The target was a lipoyl-binding domain-containing protein from Actinomycetota, possibly one domain of a longer chain. The binder, a nanobody, was modelled against a patch of β-strands and neighbouring loops.

Target sequence: MAREVPRFVEPGASVAAGSLIAPMPGTVVRVAVEEGEAVTAGDVVLVLEAMKMEHTVTAPQDGVVVEINARQGQTVDGGYVLAVLAAGEQS

Starting nanobody: QVQLVESGGGLVQAGGSLRLSCAASGFTGEPFMEAWYRQAPGKEREWVAAIVLLLDSTKYADSVKGRFTISRDNAKNTVYLQMNSLKPEDTAVYYCYVQFENNYWGQGTQVTVSA

Predicted structure:
Amino acid sequence: MAREVPRFVEPGASVAAGSLIAPMPGTVVRVAVEEGEAVTAGDVVLVLEAMKMEHTVTAPQDGVVVEINARQGQTVDGGYVLAVLAAGEQS
Amino acid sequence: QVQLVESGGGLVQAGGSLRLSCAASGFTGEPFMEAWYRQAPGKEREWVAAIVLLLDSTKYADSVKGRFTISRDNAKNTVYLQMNSLKPEDTAVYYCYVQFENNYWGQGTQVTVSA
Repeated sequence: MAREVPRFVEPGASVAAGSLIAPMPGTVVRVAVEEGEAVTAGDVVLVLEAMKMEHTVTAPQDGVVVEINARQGQTVDGGYVLAVLAAGEQS
Repeated sequence: QVQLVESGGGLVQAGGSLRLSCAASGFTGEPFMEAWYRQAPGKEREWVAAIVLLLDSTKYADSVKGRFTISRDNAKNTVYLQMNSLKPEDTAVYYCYVQFENNYWGQGTQVTVSA
């Protein structure tokens, strides 16, 4: 069972359902959504600058933005939880 | 087998209070988030409140801020929604939601707020 494997899964590791984590260390360049906003799969949630390039962090599925845990200019390490999405019914 | 069981719904007059409960069982660890949604007749299901366990925070939709409070009893594996100052527009079926390896939903409990 994957949850029984000690320290194999980082705290805040995204499952497909809703958590967005930083894939590498970087600086938040832009936050493109607001808490409470409905999103569609593929919508840009925020942008990181890492390794001299901008990396978009997108919604993995349709949902609602429950919490944004990052702000423009913030430096984050890999594994940092950037945002939490919940499943949603889209209009 | 994961199960979510809501309770505490009912009929209440405007201005009144109600407390919903969602008892969870069958999880082998802690979920990432627990939340309440609601669906009014003829409308889409909407998010209401969440405990984001992953970040140790609580969040609310603008329409319920200051009136509703989400909380959790870790010993009972139960999440609550305290609803105060209820309005007729709060009338809906309320659903418990748990985010873990999958999305899990309860079957809903009816809340009806009469004028």

The site combined small nonpolar side chains, including Val66, Val81, Val84, Ala86 and Ala87, with the acidic Glu35 and Glu67. Residues are numbered sequentially along each chain, not by an antibody scheme. All structures and binding effects here, however plausible, are predictions and were not measured. Each mutant was compared with the working design, the best so far, and substitutions always refer to the nanobody.

The first mutant combined Gly29→Ala in CDR1 with Phe100→Ile in CDR3, and predicted binding was essentially unchanged. Neither original residue had a steady contact. Ala29 made none either, and Ile100 only grazed the target's Ala16. Small gains elsewhere, between binder Leu55 and target Arg7 and between binder Gln99 and target Ala16, brought no clear benefit, so the starting sequence remained the working design.

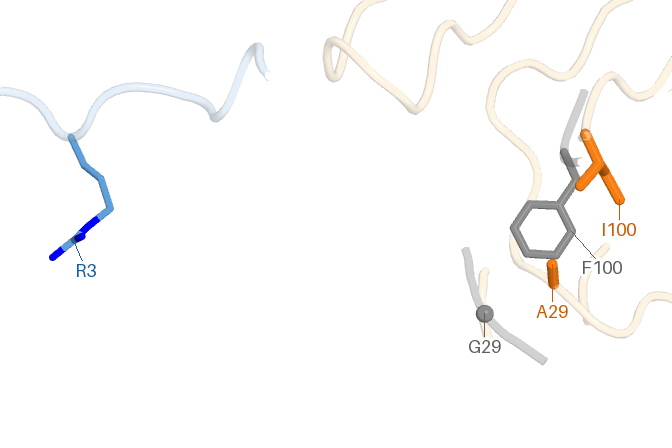
Phe100→Ile and Gly29→Ala are shown with target Arg3, with old side chains in gray, new ones in orange and target residues in blue. Dashes in these pictures mark polar contacts in a single prediction; the text counts only contacts that most of the models share.

Leu54→Ile in CDR2 with Gln99→Gly in CDR3 came out about level by the score and was not kept. Ile54 lay against target Val81 as leucine had. Glycine gave up Gln99's contact with target Ala17 and its hydrogen bond to the Leu85 backbone. The pose shifted, weakening the hold of binder Met33 and Tyr97 but bringing Phe32 against target Gly18 and Val84, which may have compensated.

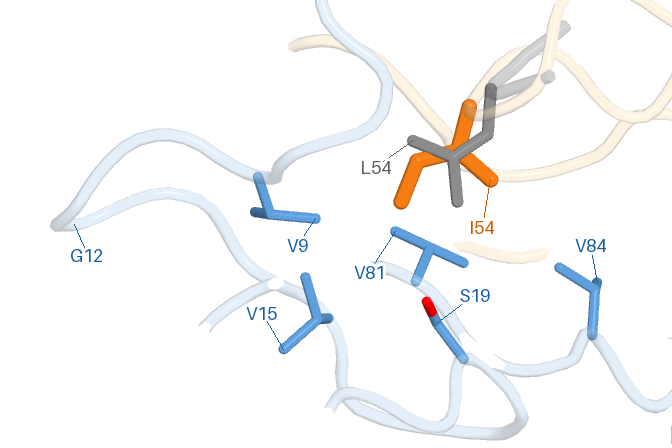
Leu54→Ile is shown among target Val9, Val15, Val81 and Val84.

With Ser57→Ala in CDR2 and Tyr97→Ile in CDR3, predicted binding was sharply reduced. Ser57 had hydrogen-bonded to target Glu67, while Tyr97 had covered Ala86 and Ala87 and bonded to the Ala87 backbone. Neither new side chain could form such bonds. The mutant had no reliable pose, so its contacts could not be read.

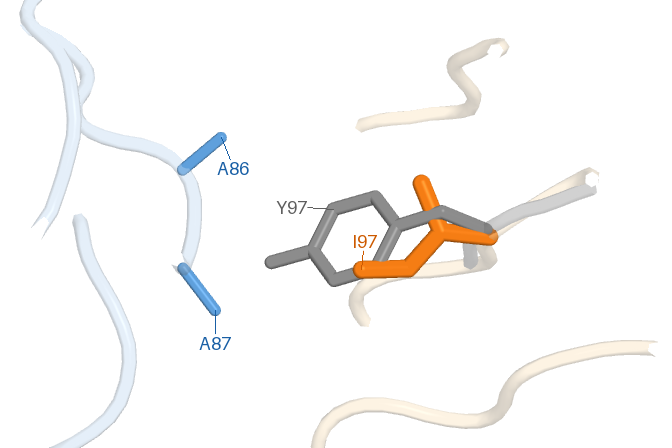
Tyr97→Ile is overlaid on the working design's pose beside target Ala86 and Ala87.

Leu55→Phe with Lys59→Leu, both in CDR2, was far inferior by the score. Leu55 had nestled among target Glu67, Asn69, Val81 and Val84, and Lys59 had lain along Val66 and Glu67 while forming a salt bridge with Glu35. No dependable pose emerged. A rigid ring may have fitted poorly, and leucine could not replace the lysine's charge.

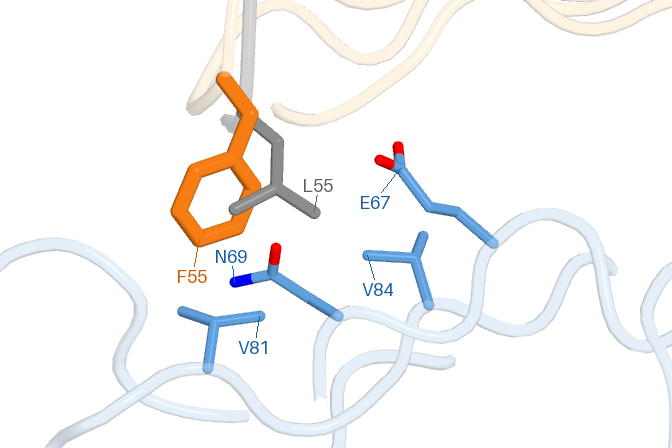
Leu55→Phe is overlaid on the working design's pose among target Glu67, Asn69, Val81 and Val84.

Predicted binding was also greatly reduced by Leu55→Ala with Tyr97→Arg, which left the pose uncertain. Alanine would have supplied much less nonpolar surface to the target's valines, and arginine would have brought a charge to two alanines with no means of balancing it. Either could have been responsible.

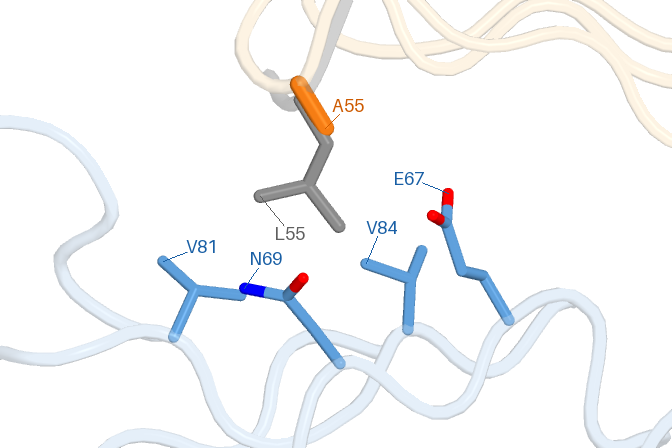
Leu55→Ala is overlaid on the working design's pose near target Glu67, Asn69, Val81 and Val84.

The mutant carrying Leu54→Tyr and, in CDR3, Asn103→Tyr was much inferior by the score. The original residues had touched target Val81 and Ala87, respectively. Two bulky rings might have crowded those contacts, although without a credible pose this remained a guess.

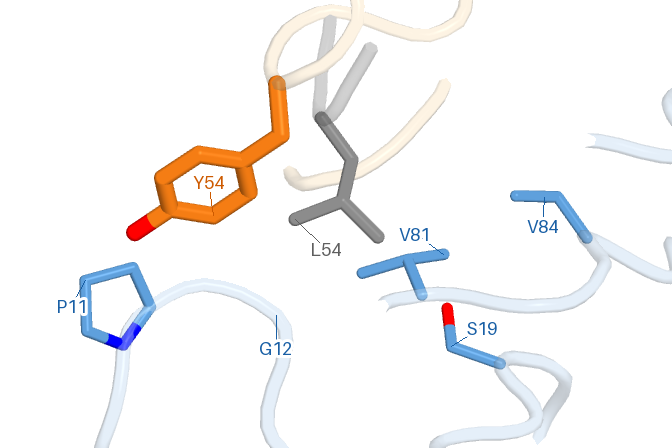
Leu54→Tyr is overlaid on the working design's pose near target Pro11, Gly12, Val81 and Val84.

Leu55→His with Phe100→Asn reduced predicted binding steeply and gave no settled pose. Phe100 had made no steady contact, so suspicion fell more on position 55, where a flat, polar imidazole would be a poor partner for target Val81 and Val84.

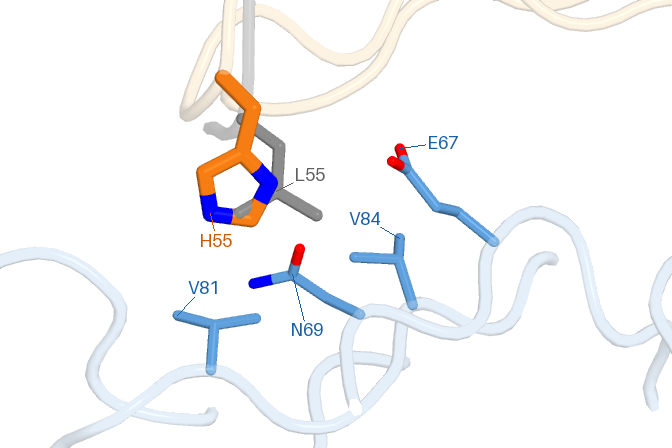
Leu55→His is overlaid on the working design's pose among target Glu67, Asn69, Val81 and Val84.

For Gly29→Tyr with Lys59→Asn, predicted binding was again heavily reduced. The complex could not be modelled with confidence, but a short, neutral asparagine could not have reproduced the salt bridge to target Glu35. Gly29 lay outside the contacts, though replacing a flexible glycine can still alter a loop.

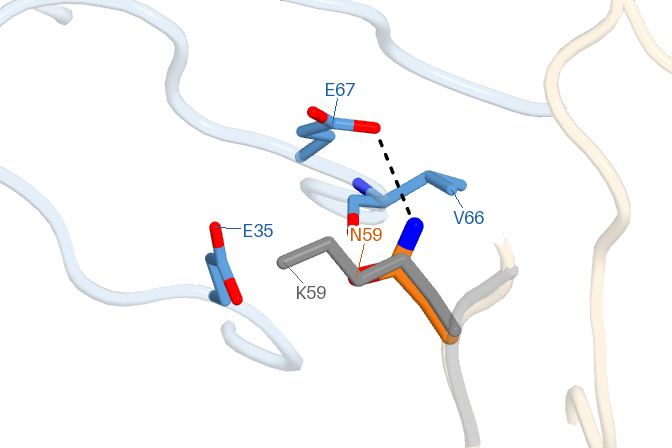
Lys59→Asn is shown with target Glu35, Val66 and Glu67.

Tyr97→Gly with Phe100→Tyr was plainly inferior by the score, and its pose was unresolved. Glycine removed the ring that had rested on target Ala86 and Ala87 and may have loosened the base of CDR3. The added hydroxyl at position 100 could not be ruled out as a cause.

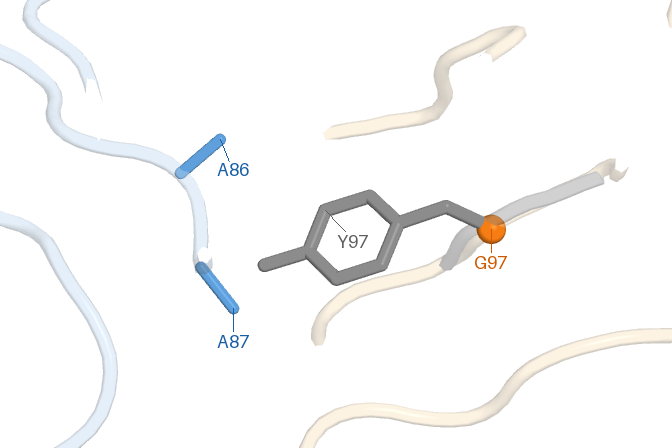
Tyr97→Gly is overlaid on the working design's pose beside target Ala86 and Ala87.

Pairing Leu55→Arg with Phe100→Leu left predicted binding much reduced, with no trustworthy pose. Arginine might seem a good partner for target Glu67, but leucine had also covered two valines there. Burying a charged group against them was probably costly.

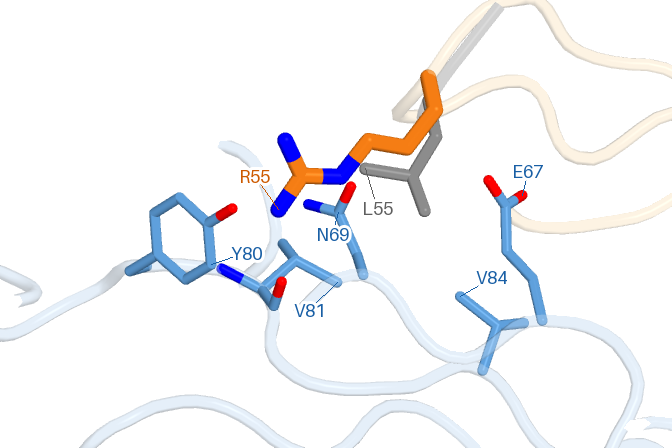
Leu55→Arg is overlaid on the working design's pose near target Glu67, Tyr80, Val81 and Val84.

After Glu30→Ser in CDR1 and Tyr97→Ser, predicted binding was about the same, and the working design stood. Neither residue at position 30 engaged the target. Ser97 lost the tyrosine's contacts with target Ala86 and Ala87, binder Gln99 lost its backbone hydrogen bond and Arg45 left target Glu89, while binder Phe32 gained a contact with Val84. Tyr97 was therefore dispensable in this setting, and its loss alone did not readily explain the earlier declines.

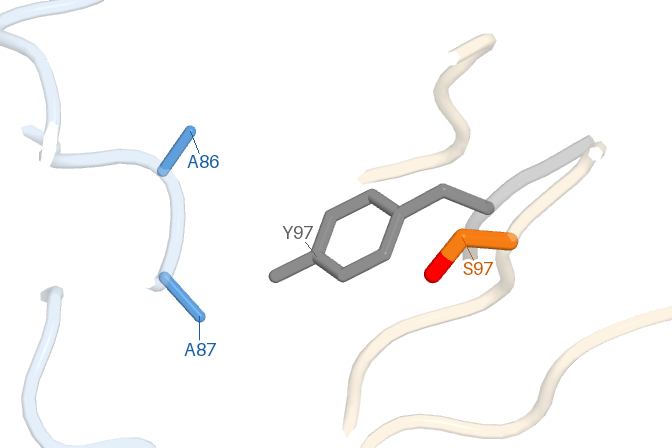
Tyr97→Ser is shown beside target Ala86 and Ala87.

Leu55→Met with Phe100→Ile was inferior by the score and lacked a convincing pose. Ile100 had been tolerated alongside Ala29, which pointed toward the methionine. It is nonpolar but unbranched, so shape as well as hydrophobicity seemed to matter against target Val81 and Val84.

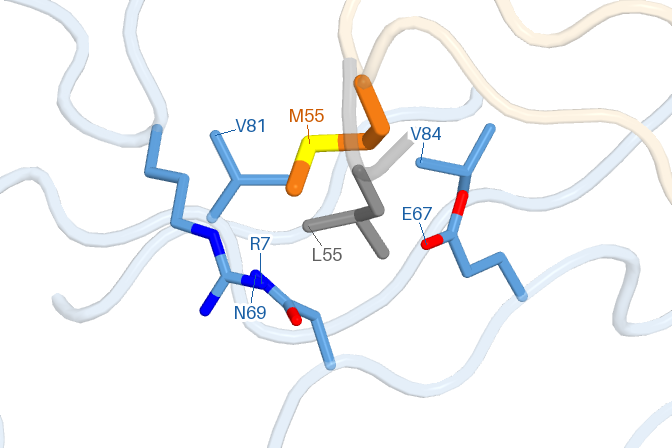
Leu55→Met is shown among target Arg7, Glu67, Asn69, Val81 and Val84.

Phe32→Ile in CDR1 with Gln99→Gly reduced predicted binding, leaving the pose in doubt. Phe32 had no steady contact in the working design, but it had moved onto the target when Gln99 was removed before. Isoleucine perhaps could not make up for the lost bond to target Leu85 in the same way.

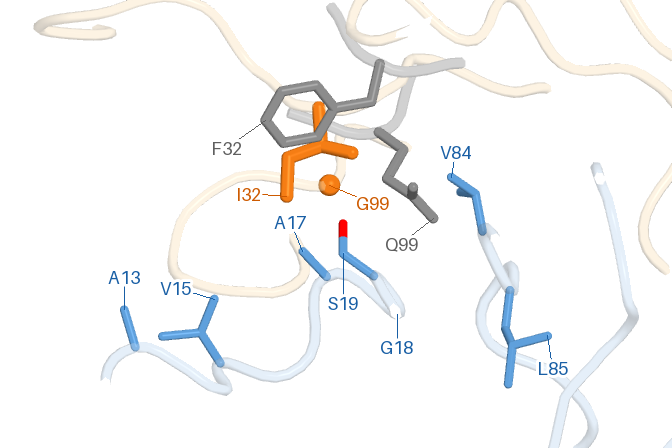
Gln99→Gly and Phe32→Ile are shown near target Ala17, Gly18, Val84 and Leu85.

Phe32→Asp with Leu54→Ile was far superior by the score and became the working design. Where phenylalanine had made no lasting contact, Asp32 sat against target Ala16 and hydrogen-bonded to Ser19. Ile54 retained the Val81 contact, and binder Tyr97 lost its contact with Ala86. Since Ile54 had appeared in a neutral mutant, the short, polar aspartate was the likelier source of the gain, though it was never tested alone.

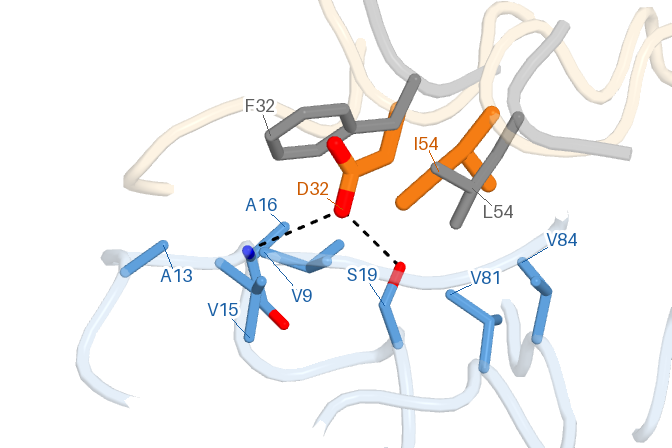
Leu54→Ile and Phe32→Asp are shown with target Val9, Ala16, Ser19 and Val81.

On that background, Thr58→Ile in CDR2 with Phe100→Gly improved predicted binding, and both were carried forward. Position 58 made no steady contact before or after. Phe100 had brushed target Ala16 and Ala17, and glycine brushed only Ala16. Binder Ile54 gained target Val9, while Met33 lost Val84 and Gln99 lost Gly18. These contacts did not clearly explain the improvement, which may have come from a change in loop shape.

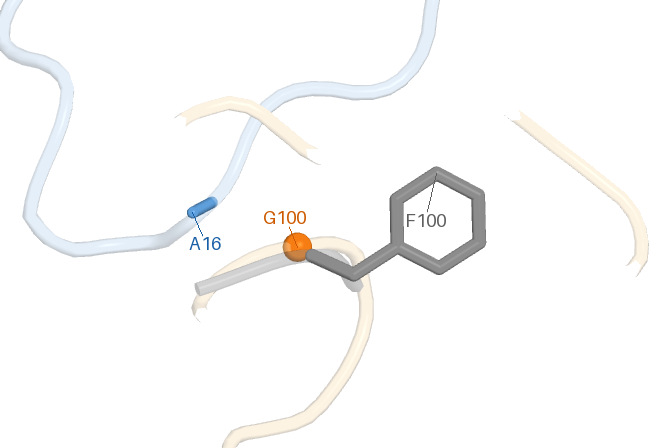
Phe100→Gly is shown beside target Ala16.

Val52→Thr with Lys59→Arg, both in CDR2, was inferior by the score and was set aside. Thr52 kept the contact with target Val84 and added a hydrogen bond to Glu67, while Arg59 formed salt bridges with both Glu35 and Glu67. More polar contacts did not make a better design here, possibly because burying polar groups, and stripping away their water, cost more than the new bonds returned.

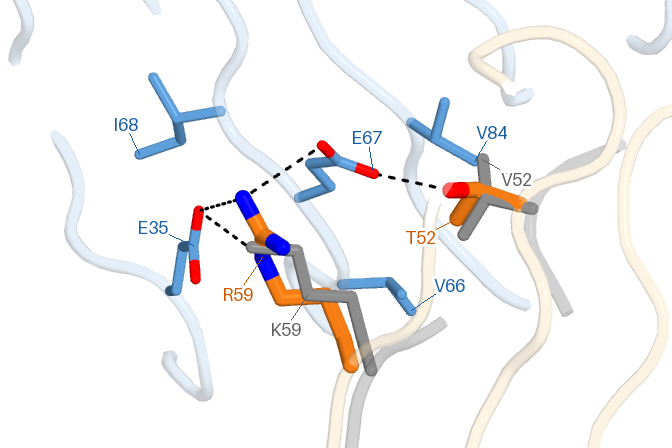
Lys59→Arg and Val52→Thr are shown with target Glu35, Val66, Glu67 and Val84.

Predicted binding was strongly reduced by Leu55→Phe with Ser57→Thr, and no firm pose was found. Leu55 by now touched target Arg7 as well as its four original partners, and a ring may have been too bulky there. Threonine kept a hydroxyl, but its methyl group could have disturbed the bond to target Glu67.

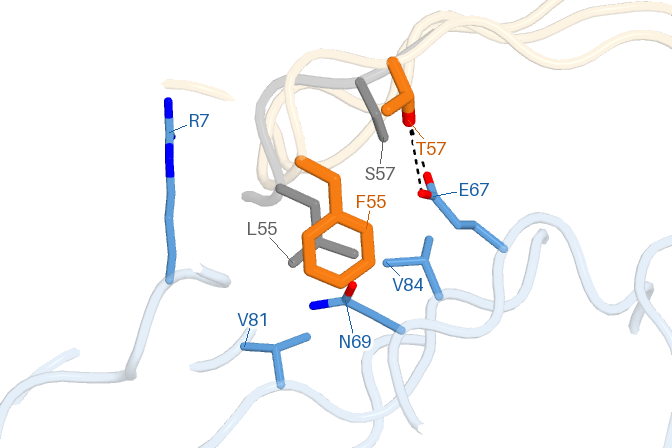
Leu55→Phe and Ser57→Thr are shown with target Arg7, Glu67, Asn69, Val81 and Val84.

The best design overall thus carried Phe32→Asp, Leu54→Ile, Thr58→Ile and Phe100→Gly. Its predicted binding was greatly improved over the start, with moderate confidence in the modelled interface.

Final nanobody: QVQLVESGGGLVQAGGSLRLSCAASGFTGEPDMEAWYRQAPGKEREWVAAIVLILDSIKYADSVKGRFTISRDNAKNTVYLQMNSLKPEDTAVYYCYVQGENNYWGQGTQVTVSA

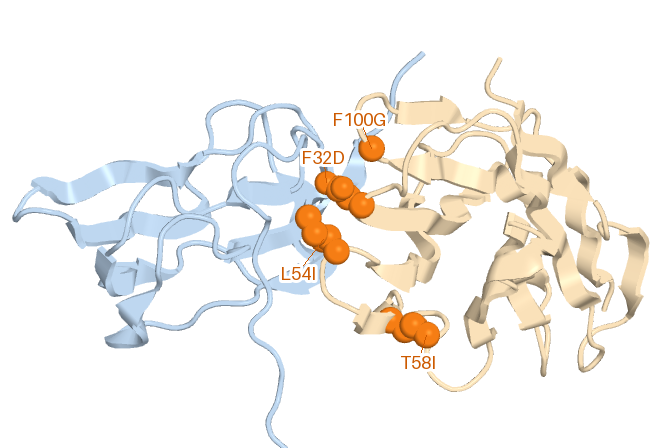
The final complex is shown with the target in pale blue, the binder in pale orange and the substituted side chains as orange spheres.

For this target, the predictions favored branched nonpolar side chains in CDR2: Val52 against target Val84, Ile54 against Val9 and Val81, and above all Leu55 against Val81 and Val84. Every mutant that replaced Leu55 fared worse, although each had a second substitution. Binder Met33 and Trp47, never varied, covered target Val64, Val66 and Ala86 between them.

Around that core, the favored polar partners were Asp32 for target Ala16 and Ser19, Ser57 for Glu67 and Lys59 for Glu35. Binder Tyr37, Tyr97 and Gln99 bonded to the target backbone at Ala87 and Leu85, though the latter two could be lost in some combinations, and position 100 needed no large side chain. The predictions argued against bulky rings at 54 or 55, a small, polar or charged residue at 55, loss of the positive charge at 59, and crowding extra polar groups around target Glu67.